How do you hold on to a patch of protein where greasy and polar groups sit side by side? That is the problem posed by our target, a bacterial DUF3168 domain-containing protein. A helix, nearby loops and a bit of strand present isoleucines and aromatic rings, mixed in with threonines, amides and an arginine. Covering hydrocarbon generally pays, while taking water away from a polar group has a price.

Our binder is a nanobody. Every structure and effect on binding you will hear about is a computed prediction, presumably a sensible guess, but never a measurement.

Here is the target: MSYLNSKQACITHLINNLPSGLTTADIAFENRKFDPSGKDLWLAAYFIPASTEMMGKSATDKDEQRGIFQISVFVSLNSEEFDNAQLTAIDELISAFKYNTQMVYNTQTVTTLESTVNTGSESEAWYQRDVSINYLTFSSR

And here is the starting nanobody: QLQLVESGGGLVQAGGSMRLSCAASRNVANDAVGWHRQAPGKQRELVAKILPDGLQYADSVKGRFTISRDNTKNTVYLQMNSLKVEDTAVYYCAAFDILTLENYWGQGTQVTVSS

In silico complex, binder last:
Amino acid sequence: MSYLNSKQACITHLINNLPSGLTTADIAFENRKFDPSGKDLWLAAYFIPASTEMMGKSATDKDEQRGIFQISVFVSLNSEEFDNAQLTAIDELISAFKYNTQMVYNTQTVTTLESTVNTGSESEAWYQRDVSINYLTFSSR
Amino acid sequence: QLQLVESGGGLVQAGGSMRLSCAASRNVANDAVGWHRQAPGKQRELVAKILPDGLQYADSVKGRFTISRDNTKNTVYLQMNSLKVEDTAVYYCAAFDILTLENYWGQGTQVTVSS
Repeated sequence: MSYLNSKQACITHLINNLPSGLTTADIAFENRKFDPSGKDLWLAAYFIPASTEMMGKSATDKDEQRGIFQISVFVSLNSEEFDNAQLTAIDELISAFKYNTQMVYNTQTVTTLESTVNTGSESEAWYQRDVSINYLTFSSR
Repeated sequence: QLQLVESGGGLVQAGGSMRLSCAASRNVANDAVGWHRQAPGKQRELVAKILPDGLQYADSVKGRFTISRDNTKNTVYLQMNSLKVEDTAVYYCAAFDILTLENYWGQGTQVTVSS
């Protein structure tokens, strides 16, 4: 399935290029339990497919698929040290997902496009910034 | 569910070698599998891991430790050479299932390096 392989390509690239000091236990994945208690910095990963465009008319032609791989970076509130750690982690993520990076899983290649970093937001326990990575891939019909 | 069982730890003199084994209850060829360690009074740290597309090592063990995998035995190894007293720790096997997005840990094996 092209959506599954595309998601796995993004996640595989993330776990191969984690910000310093993080492990896969520090990542909240969609539809999985995750307890951030006691952590100073943790990530959430979201796979957000957006559109599919046909490329040609035959059954062997491929479709163009676009979407966003979002990595939200959370830090504890009210600390300059954690604010700096958050931006450092974001810099490492931007470098790992720089424009035109090839992410591969099970022969599926997902290519990164432009990334954006949003204005931070605050919840009751966490300060959050999101890295939104646009991607492009092709899938078989 | 994935179960991980470490073995091979024990006492070794500085400069010596030791091999740790991590037996998995299923095939882990497509998992991210690795070793972490925790010395007394310190936080758990990554030692080495096998990823789908490569290997990673902590700087403190590069050139001395080698991680490998035998898929016919569902086993991951950590060969530790030129051991130092500061390598003394509990060593934990860890796996991440890329398909289910779940983390698994073994119970750990003690490695003690004496001078």

Numbering runs sequentially along each chain, with no antibody scheme. At the outset, the binder's CDR3 loop lays Phe96 against the target's Ile15, Thr24 and Phe29, Ile98 against Ile15, and Leu101 against Ile11 and Phe29. The backbones of binder Ile98 and Thr100 hydrogen-bond to target Gln8 and Arg32 respectively, and binder Asn103 bonds to target Thr24. From CDR2, Leu51, Asp53 and Gln56 gather around target Asn16, while framework His36 rests on target Thr23.

A script picks the mutations. Each round builds on, and is compared with, the best design so far, which I call the template.

Round one changes threonine 100 to aspartate and leucine 101 to tyrosine. There is reason to expect that this pair weakens binding. The model can no longer place the binder reliably, so we have only the old contacts to reason from. A larger, more polar tyrosine may fit poorly where leucine meets target Ile11 and Phe29. Aspartate near target Arg32 sounds attractive, but the existing bond comes from the binder's backbone and needs no charge.

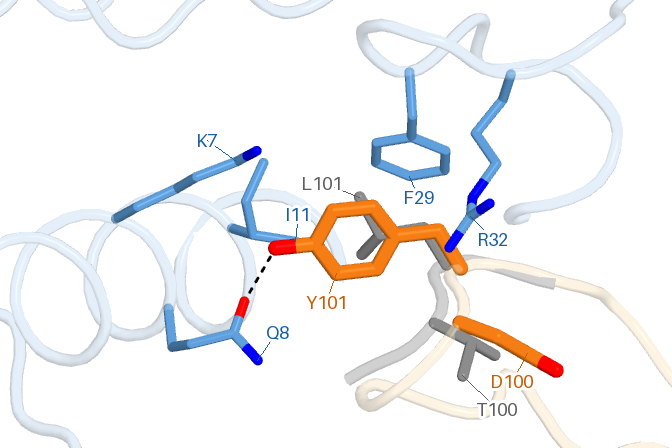
Leucine 101 to tyrosine and threonine 100 to aspartate near target Ile11, Phe29 and Arg32, with old side chains gray, new ones orange and target residues blue. Throughout, dashed lines are the polar contacts of just the one model drawn; the description keeps to bonds found in a majority of the models.

Round two takes phenylalanine 96 to glycine and threonine 100 to asparagine. The predicted verdict is greatly reduced binding. Glycine deletes the ring that spans target Ile15, Thr24 and Phe29, and it makes the backbone more flexible. No dependable complex emerges. Lost packing is a plausible cause, though the asparagine may contribute.

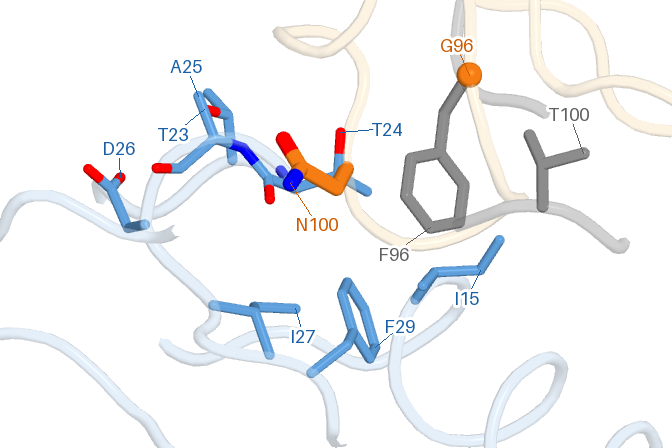
Phenylalanine 96 to glycine and threonine 100 to asparagine, overlaid on the template's pose, with target Ile15, Thr24 and Phe29.

In round three we have phenylalanine 96 to tyrosine and leucine 99 to asparagine. Think of this as a large downgrade to predicted binding. Again the binder's position is uncertain. Its Leu99 only grazes target Gln8 and Tyr105 in the template, so suspicion falls on the added hydroxyl at 96, which could be costly to bury near target Ile15 and Phe29. The two effects cannot be separated here.

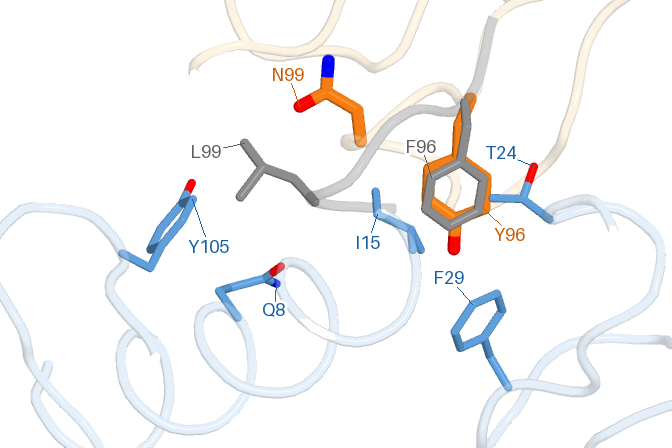
Phenylalanine 96 to tyrosine and leucine 99 to asparagine, overlaid on the template's pose, with target Gln8, Ile15, Phe29 and Tyr105.

Round four changes phenylalanine 96 to methionine and leucine 101 to valine. We have reason to expect much weaker binding. The original residues together cover target Ile11, Ile15 and Phe29, and their replacements yield no trustworthy arrangement. Both are still hydrophobic, so shape may matter: methionine lacks a flat, rigid face, and valine has less reach than leucine.

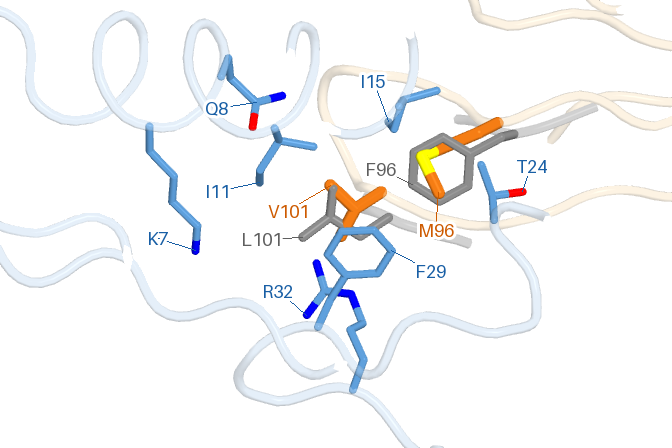
Leucine 101 to valine and phenylalanine 96 to methionine beside target Ile11, Ile15, Thr24 and Phe29.

Round five moves to CDR2, with leucine 51 to methionine and aspartate 53 to asparagine. The computed verdict is essentially unchanged binding. Methionine leans on target Asn16 as leucine does, while the new asparagine merely brushes it, giving up aspartate's hydrogen bond. Binder Gln56 also loses its bond to that residue's backbone, and binder Ile98 shifts from target Ile15 to Ile11. Those bonds may be worth little, perhaps because water serves equally well. The starting design remains our template.

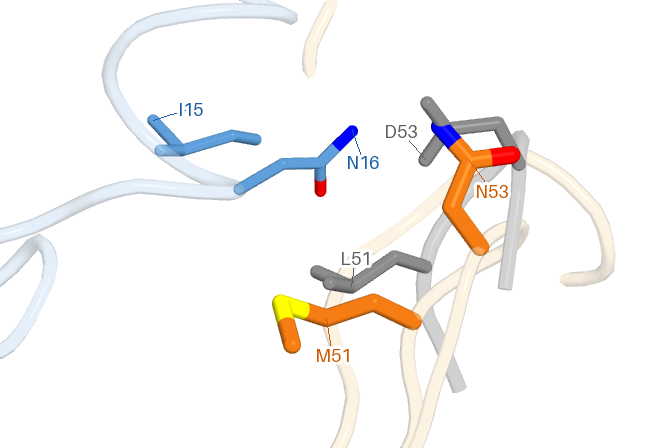
Leucine 51 to methionine and aspartate 53 to asparagine beside target Ile15 and Asn16.

Round six takes proline 52 to tyrosine and glycine 54 to valine. Think of the pair as an upgrade to modelled binding. Neither old residue touches the target consistently. Now valine sits against target Asn16, tyrosine just reaches target Tyr105, and binder Leu51 picks up target Ile15. The added packing apparently outweighs the loss of binder Asp53's bond to Asn16 and of binder Ile98's contact with Ile15. Both mutations enter the template.

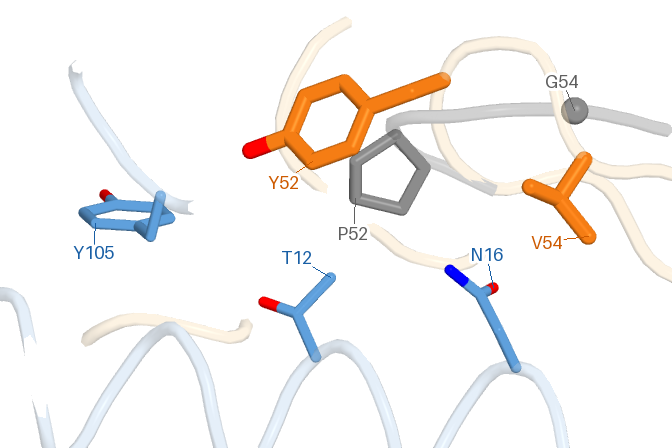
Proline 52 to tyrosine and glycine 54 to valine with target Thr12, Asn16 and Tyr105.

Round seven brings leucine 99 to asparagine and leucine 101 to isoleucine. The expectation here is weaker binding. Yet asparagine replaces glancing contacts with a hydrogen bond to target Tyr105, and isoleucine meets target Ile11, Phe29 and Arg32, just as leucine does in this template. The contacts do not explain the loss, and we keep both leucines.

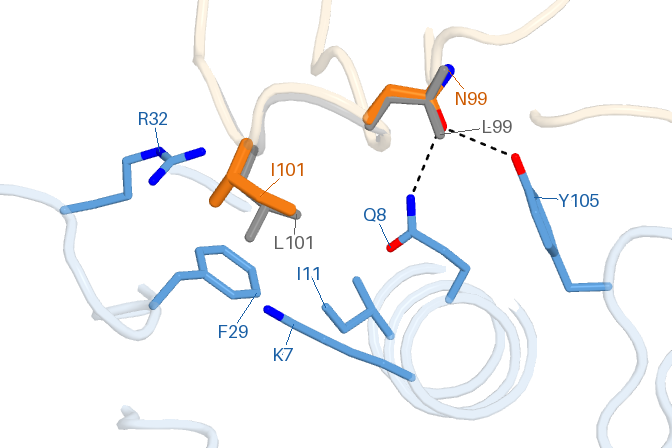
Leucine 101 to isoleucine and leucine 99 to asparagine with target Ile11, Phe29, Arg32 and Tyr105.

Round eight changes leucine 55 to isoleucine and glutamine 56 to asparagine. The verdict from prediction is improved binding. Position 55 has no lasting contact before or after. Position 56 goes from skimming target Ile15 and Asn16 to skimming only Asn16, and binder Asn103 slips off target Ala25. Nothing there accounts for the gain, but both mutations carry forward.

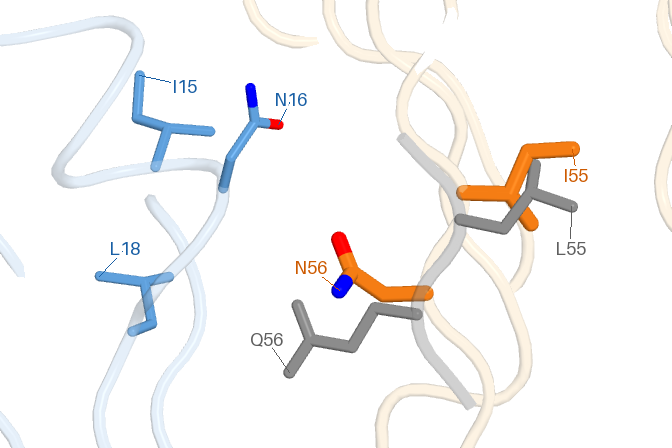
Glutamine 56 to asparagine and leucine 55 to isoleucine near target Ile15, Asn16 and Leu18.

In round nine it is leucine 51 to asparagine and asparagine 103 to isoleucine. Consider this a major downgrade to expected binding. Position 51 keeps target Asn16 but lets go of Ile15. Isoleucine at 103 cannot make asparagine's side-chain hydrogen bonds, and contact with target Thr24 disappears. New packing, of binder Asn30 on target Tyr105 and binder Ile98 on target Gln8, does not compensate. My reading is that each position now has chemistry unsuited to its partner.

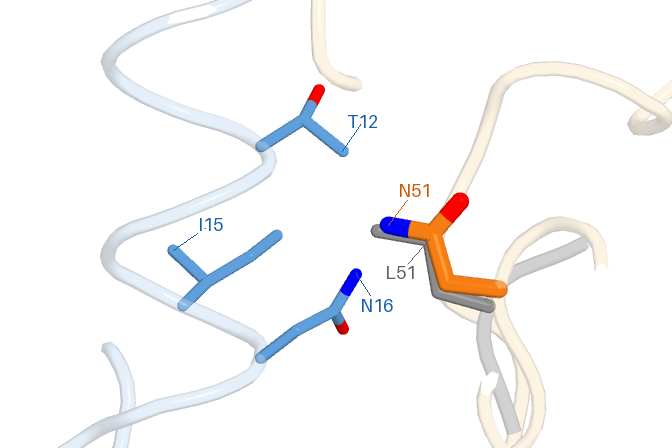
Leucine 51 to asparagine beside target Thr12, Ile15 and Asn16.

Round ten takes tyrosine 52 to phenylalanine and aspartate 53 to glycine. There are grounds to expect stronger binding. In the current template the tyrosine already lies against target Thr12 and Tyr105, and phenylalanine does the same. Neither residue at 53 engages the target, but binder Lys49 now settles on target Ile15. Shedding a hydroxyl and a charge may ease burial, or glycine may let the loop relax. This becomes the template.

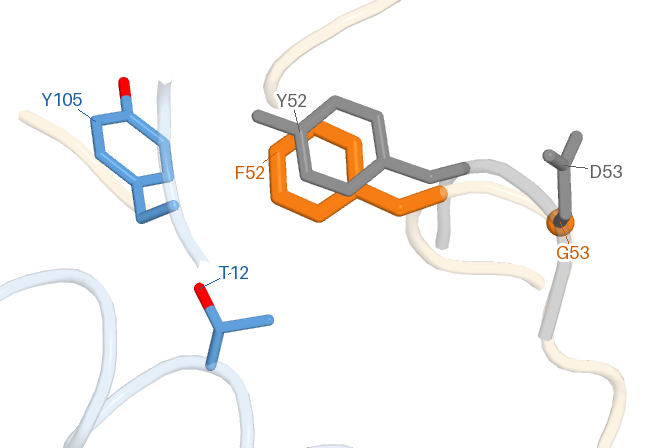
Tyrosine 52 to phenylalanine and aspartate 53 to glycine with target Thr12 and Tyr105.

Round eleven changes phenylalanine 52 to leucine and phenylalanine 96 to isoleucine. The modelled verdict is sharply reduced binding. We remove both the ring on target Thr12 and Tyr105 and the ring on target Ile15, Thr24 and Phe29, and the binder finds no convincing seat. Smaller, branched side chains seem unable to stand in for both flat surfaces.

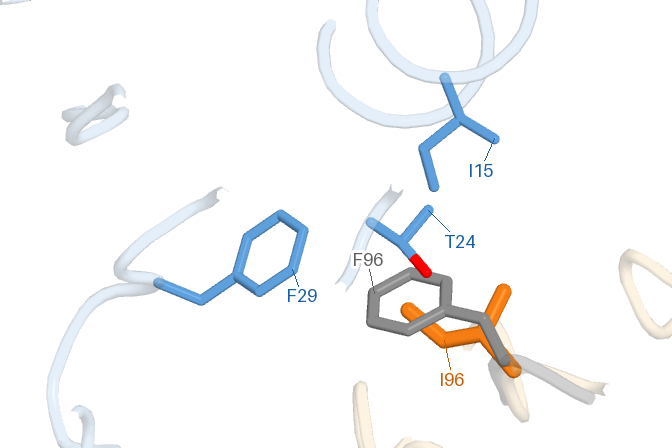
Phenylalanine 96 to isoleucine beside target Ile15, Thr24 and Phe29.

Round twelve pairs phenylalanine 52 to tyrosine with isoleucine 98 to leucine. Think of it as a downgrade to computed binding. The ring still meets target Thr12 and Tyr105, and position 98 keeps its backbone bond to target Gln8 and its packing against Ile11. The contacts leave this unexplained, although a penalty for the hydroxyl would agree with round ten.

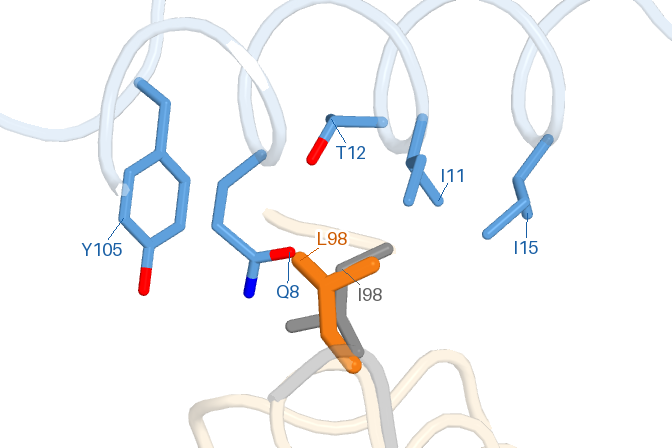
Isoleucine 98 to leucine among target Gln8, Ile11, Thr12 and Ile15.

Round thirteen has phenylalanine 96 to isoleucine and leucine 101 to phenylalanine. There is reason to expect far weaker binding. In the template both positions touch target Phe29, so you might imagine that the ring could move from one to the other. But no reliable complex results, which suggests that where the ring sits matters.

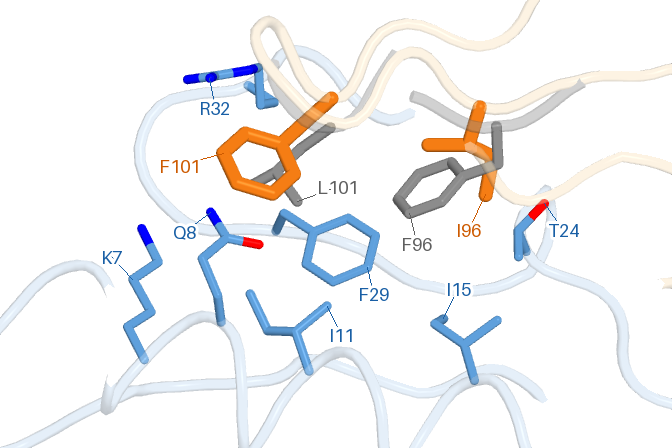
Leucine 101 to phenylalanine and phenylalanine 96 to isoleucine, overlaid on the template's pose, with target Ile11, Ile15 and Phe29.

Round fourteen takes phenylalanine 52 to asparagine and valine 54 to serine. The predicted verdict is a steep drop in binding. Position 52 releases target Thr12 and Tyr105, position 54 releases target Asn16, and binder Lys49 comes off target Ile15. These small polar residues probably offer too little surface and are content in water.

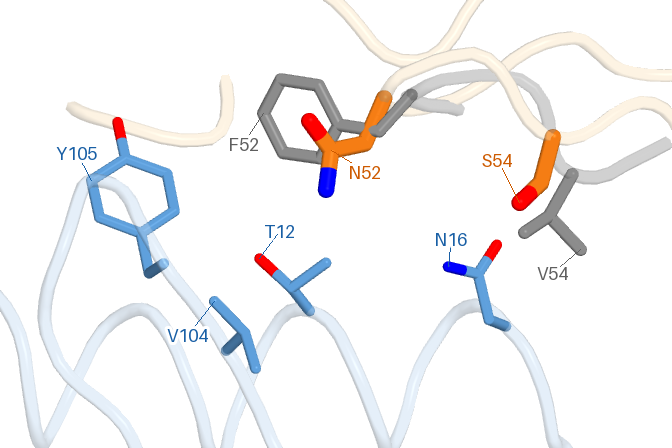
Phenylalanine 52 to asparagine and valine 54 to serine with target Thr12, Asn16 and Tyr105.

Round fifteen changes phenylalanine 52 to proline and leucine 101 to isoleucine. Regard this as a large downgrade to predicted binding. Proline loses target Thr12 and Tyr105, and binder Lys49 again leaves Ile15. Isoleucine keeps target Ile11 and Phe29 and adds packing and a backbone bond to Arg32, while binder Leu46 reaches target Thr23. The missing ring is the likelier culprit, although this isoleucine also features in the loss in round seven.

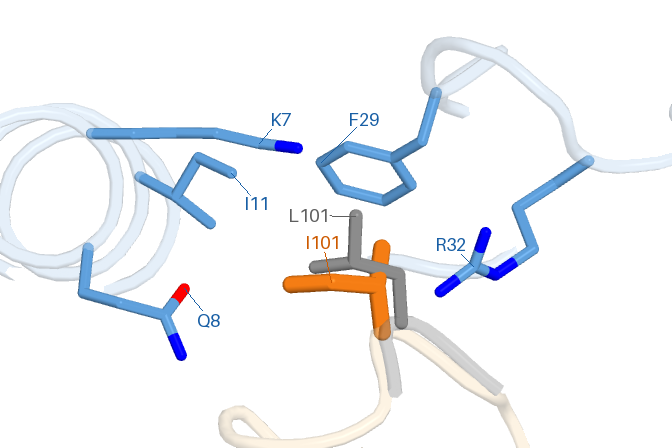
Leucine 101 to isoleucine beside target Ile11, Phe29 and Arg32.

So the best design is the template from round ten, predicted to bind far better than the start: QLQLVESGGGLVQAGGSMRLSCAASRNVANDAVGWHRQAPGKQRELVAKILFGVINYADSVKGRFTISRDNTKNTVYLQMNSLKVEDTAVYYCAAFDILTLENYWGQGTQVTVSS

It carries Phe52, Gly53, Val54, Ile55 and Asn56, all in CDR2, and its interface is modelled with confidence.

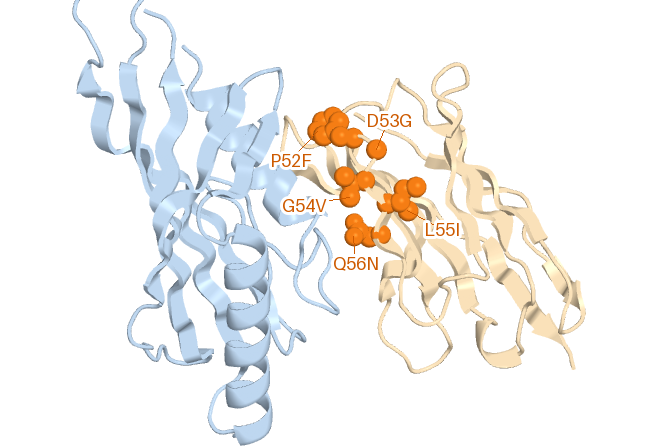
The whole final complex, with the target pale blue, the binder pale orange and side chains that differ from the start as orange spheres.

What, then, does this target want? In CDR3, the predictions favor phenylalanine at 96 over target Ile15, Thr24 and Phe29, with binder Ile98 and Leu101 covering target Ile11. They favor keeping the backbone bonds from positions 98 and 100 to target Gln8 and Arg32, and an asparagine at 103 to bond with target Thr24.

In CDR2, they favor nonpolar packing, even against polar partners: Leu51 along the target's helix, Phe52 on target Thr12 and Tyr105, and Val54 on target Asn16. Binder Lys49 adds packing on target Ile15 and a bond to its backbone.

Because the mutations come in pairs, each single-position preference is an inference. Still, the predictions argue against small polar residues at 51, 52 and 54, against reshaping Leu101, and most consistently against replacing Phe96, since every variant without that ring fares far worse.